Student: The target is a helix-turn-helix DNA binding domain protein from unclassified Bclasvirinae: MTIHTNDPAEAVRAHRLFIGLGQREMARRLHMDRRTLQRIEAGTDPCPPGVLDDARDLSDDFGRQVDAVLDEAERRDPADGPLPLSVVTNGNDADEWLRLVAGRAMVETPDTHPIVLVVETAHQNTA

The starting minibinder is: SVEALLRREFPDVSDSDIEMAAELYRLLLAHDDPEEFVRALAEGYAASGGRRSLYDLADDYRRAR

Where do they meet?

Tutor: Binder helices 2 and 4 lie against a mostly helical target surface, with charged Asp61, Arg64, Asp71, Glu72 and Asp95, polar Gln65, and nonpolar Ala68, Val69, Leu98 and Val101. All structures and outcomes here are model predictions, untested by experiment.

Student: Do A30P and Y55F in the binder bring about stronger binding than the start?

Tutor: Yes, stronger binding is predicted, making this the running best. Phe55 loses tyrosine's hydrogen bond to the target's Arg64 backbone but still packs against Arg64 and Gln65, suggesting the ring matters more than the hydroxyl. Loop position 30 makes no lasting contact either way, and credit cannot be divided.

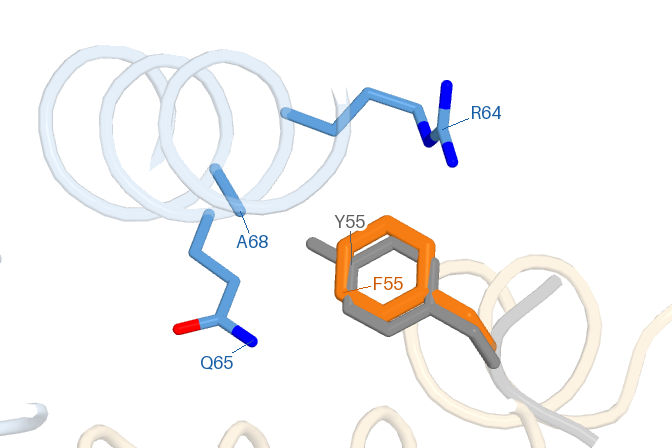
Y55F beside target Arg64, Gln65 and Ala68, with the old side chain gray, the new orange and the target blue. The close-ups each come from a single predicted structure, whose polar contacts are dashed; the text goes by what most predictions agree on, which may be fewer bonds.

Student: With M20Q and F55T, would you expect a stronger or weaker binder?

Tutor: Much weaker. Gln20, on helix 2, hydrogen-bonds to target Asp61 and Arg64 but loses methionine's packing against Gln65, while little Thr55 only grazes Arg64. The polar bonds apparently cannot replace the lost packing.

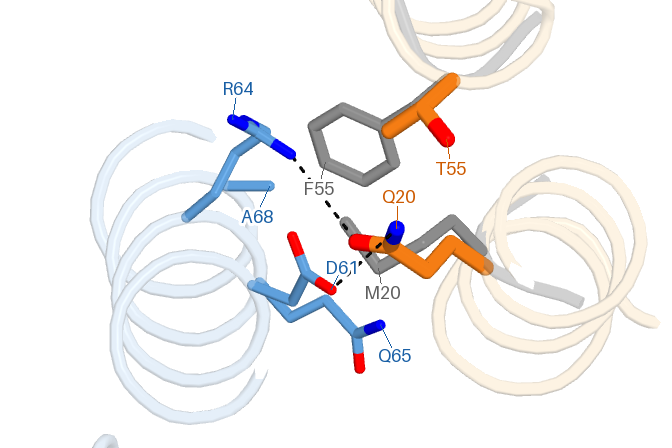
M20Q and F55T with target Asp61, Arg64, Gln65 and Ala68.

Student: Is the E23Q, L28K variant a stronger binder than the running best?

Tutor: No, it is predicted to be far weaker, with no reliable placement. Glu23 hydrogen-bonds to target Gln65 and rests against Trp97 and Leu98; Leu28 covers target Ala68, Val69 and Glu72. Lysine may put charge into that largely nonpolar patch.

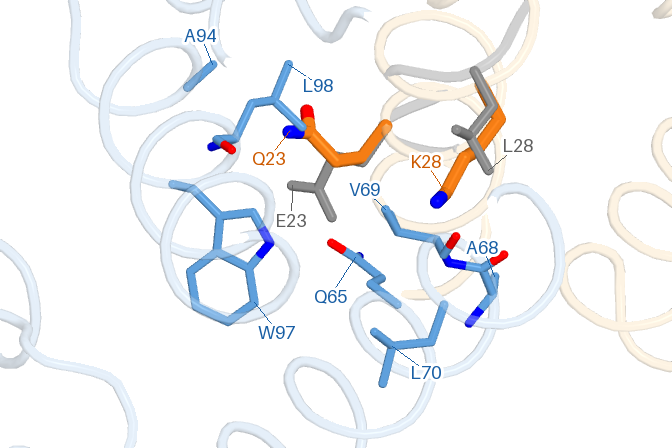
E23Q and L28K, overlaid on the earlier pose, near target Gln65, Ala68, Val69 and Leu98.

Student: Do L6I and D59N strengthen binding?

Tutor: Yes, the predictions say so, and both carry forward. Position 6, on helix 1, has no steady target contact, position 59 only brushes target Ala68 before and after, and binder Glu23 stops packing against Trp97. These contacts don't explain the gain.

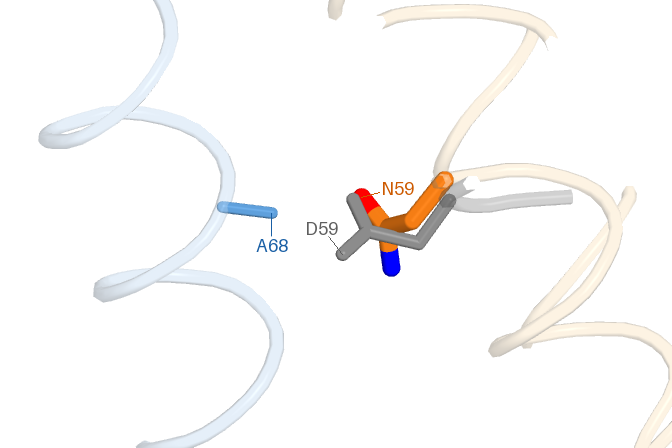
D59N beside target Ala68.

Student: Would F55I with R63Y make a stronger or weaker binder?

Tutor: A far weaker one in the model, without a trustworthy pose. Helix 4 gives up both the ring against target Arg64 and Gln65 and the salt bridge from Arg63 to target Asp71. Either loss could be responsible.

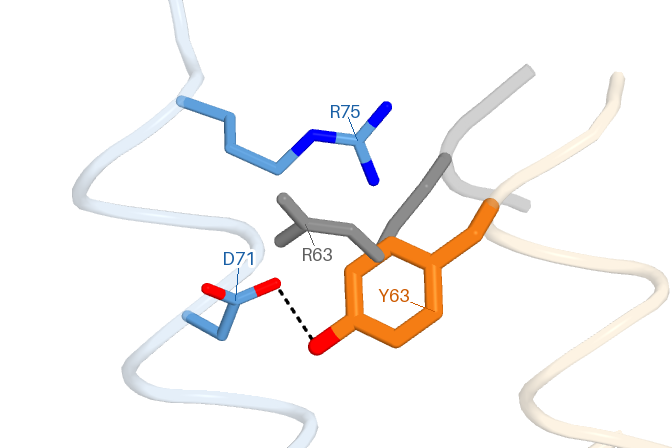
R63Y with target Asp71 and Arg75.

Student: Is the R63H, R65G variant stronger?

Tutor: No, it is predicted weaker. His63 keeps its contacts with target Arg75, but the salt bridge to Asp71 becomes a hydrogen bond, plausibly a poorer match for a carboxylate. Binder position 65 has no steady contact in either form.

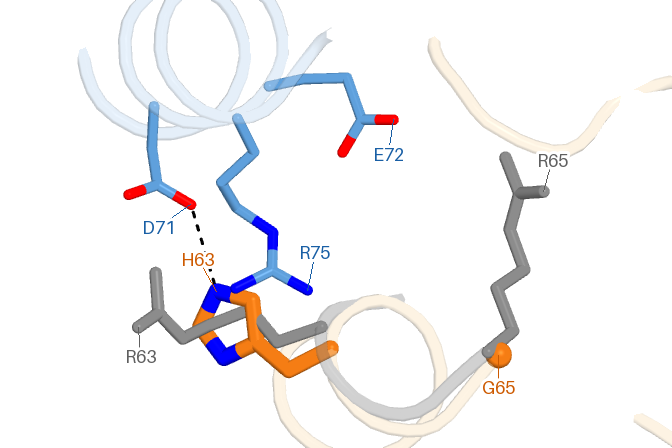
R63H and R65G with target Asp71, Glu72 and Arg75.

Student: Do M20H and E23M improve on the running best?

Tutor: No, computed binding weakens sharply. Met20 spans target Asp61, Arg64 and Gln65, whereas His20 engages only Asp61. Met23 packs against target Trp97 and Leu98 but lacks glutamate's hydrogen bond to Gln65. Reduced coverage around Gln65 may be the cost.

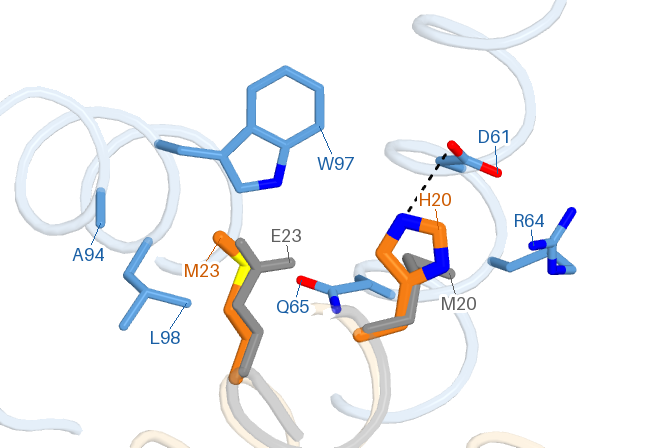
M20H and E23M near target Asp61, Arg64, Gln65, Trp97 and Leu98.

Student: If S53L and R62L were made, would the result be stronger or weaker?

Tutor: Much weaker, by prediction, and its position is uncertain. Loop residue Ser53 hardly reaches target Arg64, but Arg62 forms salt bridges with target Asp71 and Glu72. Leucine cannot pair with those acids, a likely reason.

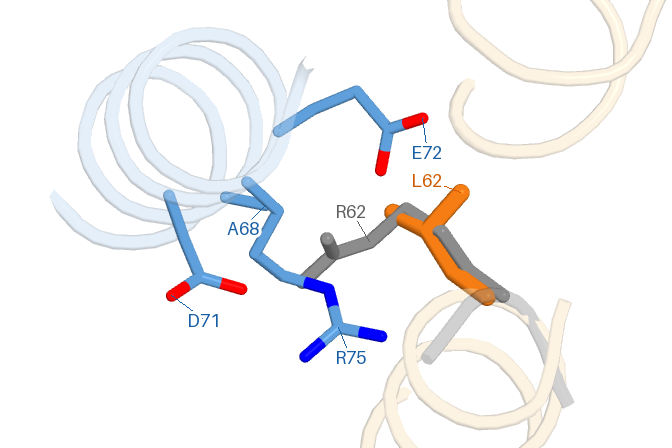
R62L, overlaid on the earlier pose, with target Ala68, Asp71, Glu72 and Arg75.

Student: Is the E23G, Y61F variant a stronger binder?

Tutor: Yes, it is predicted stronger and becomes the running best. Gly23 gives up the hydrogen bond to target Gln65 and most contact with Leu98, while Met20's backbone gains a bond to Gln65. Perhaps glycine lets helix 2 settle closer. Binder position 61 makes no steady contact before or after, but may contribute indirectly.

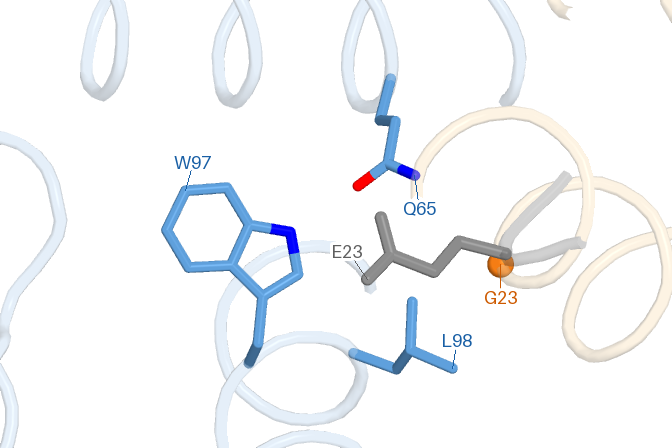
E23G with target Gln65, Trp97 and Leu98.

Student: Do M20L and F55Y bring about stronger binding?

Tutor: No, predicted binding weakens. Leu20 still packs against target Asp61 and Gln65, but loses Arg64 and the backbone bond to Gln65. Tyr55 regains its bond to Arg64's backbone yet stops packing against Gln65. Methionine and phenylalanine seem to cover this stretch better together.

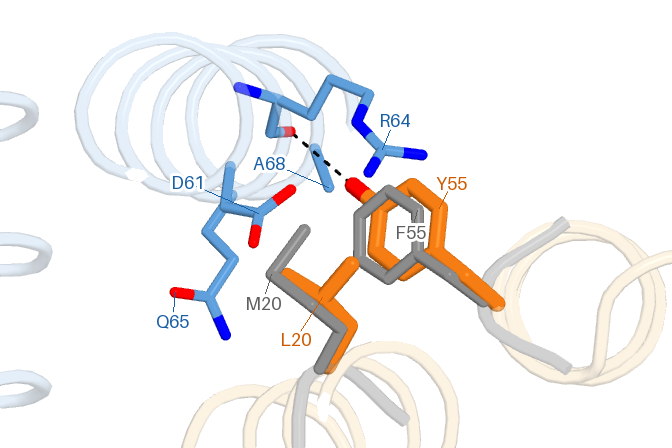
M20L and F55Y with target Asp61, Arg64, Gln65 and Ala68.

Student: Would you call R26Q with N59I stronger or weaker?

Tutor: Weaker, as modelled. Gln26 stays against target Leu98 but loses arginine's salt bridge to Asp95; Ile59 only skims target Ala68 and Glu72. Binder Leu27 gains a backbone bond to target Ser86, Leu28 trades Val69 and Glu72 for Leu83 and Leu85, and Arg62 loses its bridge to Asp71. The new contacts apparently don't repay the losses.

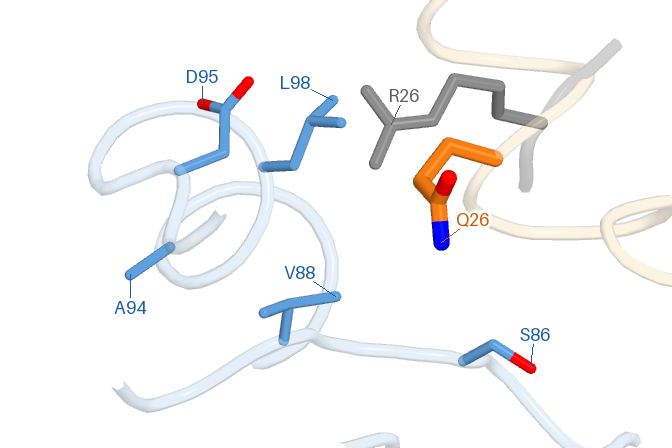
R26Q near target Ser86, Asp95 and Leu98.

Student: Is the S16F, E19I variant stronger?

Tutor: No, the prediction is far weaker, with no dependable pose. On helix 2, Ser16 hydrogen-bonds to target Asp61, while Glu19 scarcely meets Gln65. Phenylalanine cannot make serine's bond and may crowd the acid.

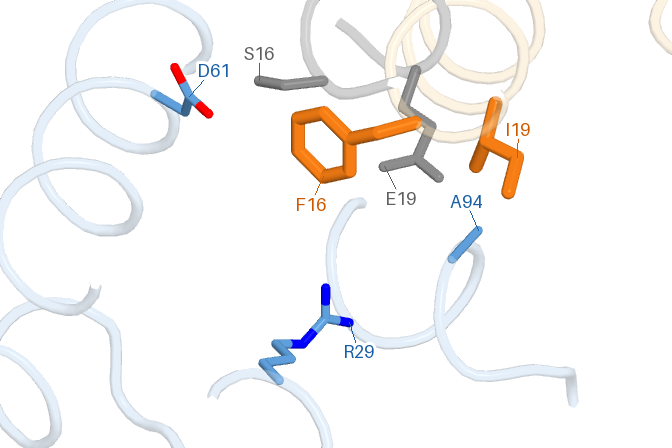
S16F and E19I with target Arg29, Asp61 and Ala94.

Student: Do R26Y and R62L strengthen binding?

Tutor: No, expected binding falls steeply. Tyr26 and Leu62 still pack against target Leu98 and Glu72 respectively, but the salt bridges to Asp95, Asp71 and Glu72 vanish. Binder Arg63 also loses its bonds to Asp71 and Arg75. Despite new contacts from helix 2, packing seems a poor replacement for charge pairing here.

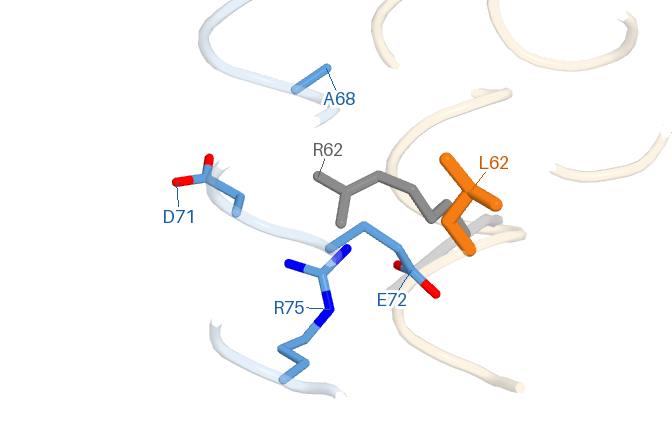
R62L with target Ala68, Asp71, Glu72 and Arg75.

Student: With L24H and F55E, is the binder stronger or weaker?

Tutor: Far weaker in the predictions, which cannot place it confidently. Leu24 only lightly touches target Gln65 and Ala68. Glu55 could in principle pair with target Arg64, but it removes the ring that packs there and against Gln65, a probable cost.

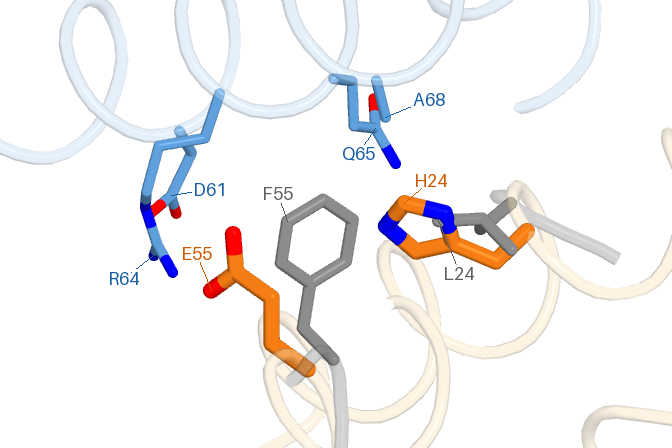
L24H and F55E, overlaid on the earlier pose, with target Asp61, Arg64, Gln65 and Ala68.

Student: Is the G23E, N59D variant stronger than the running best?

Tutor: No, it is predicted weaker. Glu23 recovers its contacts with target Gln65, Trp97 and Leu98, but binder Ser16 loses its bond to Asp61, and Met20 its backbone bond to Gln65. Asp59, like asparagine, just grazes target Ala68. This fits glycine allowing a closer approach, without isolating it.

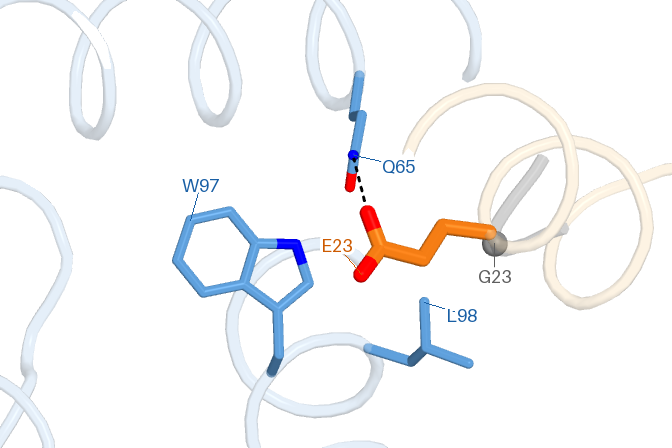
G23E with target Gln65, Trp97 and Leu98.

Student: Do M20R and L28M bring about stronger binding?

Tutor: No, modelled binding weakens greatly. Met28 keeps leucine's contacts with target Ala68, Val69 and Glu72. Arg20 forms a salt bridge with target Asp61 but abandons Arg64 and Gln65, and binder Ser16 loses its bond to Asp61. That points toward position 20 as the likelier cause.

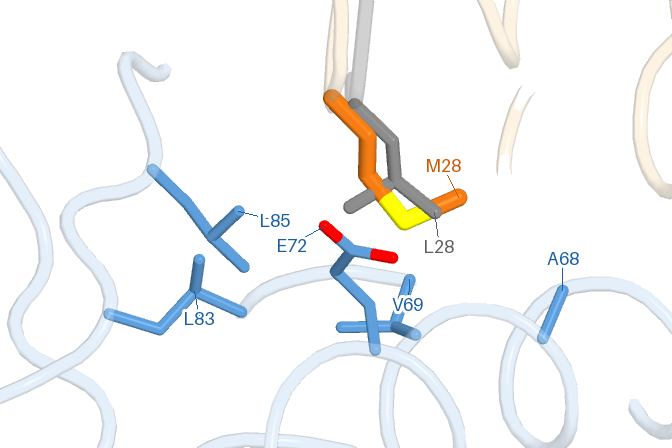
L28M near target Ala68, Val69 and Glu72.

Student: Which design is best overall?

Tutor: The one carrying L6I, E23G, A30P, Y55F, D59N and Y61F, with a confidently modelled interface and predicted binding far stronger than the start: SVEALIRREFPDVSDSDIEMAAGLYRLLLPHDDPEEFVRALAEGYAASGGRRSLFDLANDFRRAR

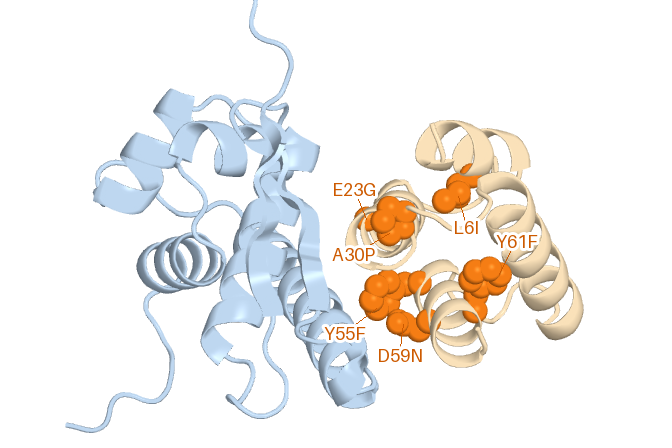
The final complex, with the target pale blue, the binder pale orange and substituted side chains as orange spheres.

Student: What does this target want from a binder?

Tutor: The predictions favor flexible Met20 and aromatic Phe55 across target Arg64 and Gln65, with small, polar Ser16 bonding to Asp61 and minimal bulk at binder position 23. Leu27 and Leu28 supply nonpolar cover for the target's Leu98/Val101 and Ala68/Val69 patches. Arginines suit the target's acids: binder Arg26 pairs with Asp95, Arg62 with Asp71 and Glu72, Arg63 with Asp71 and, in the final model, Arg65 with Glu72.

They disfavor removing the ring at 55, polar or charged residues at 20, lysine at 28, bulk at 16, and giving up those salt bridges. Since substitutions come in pairs, each single-position preference remains an inference.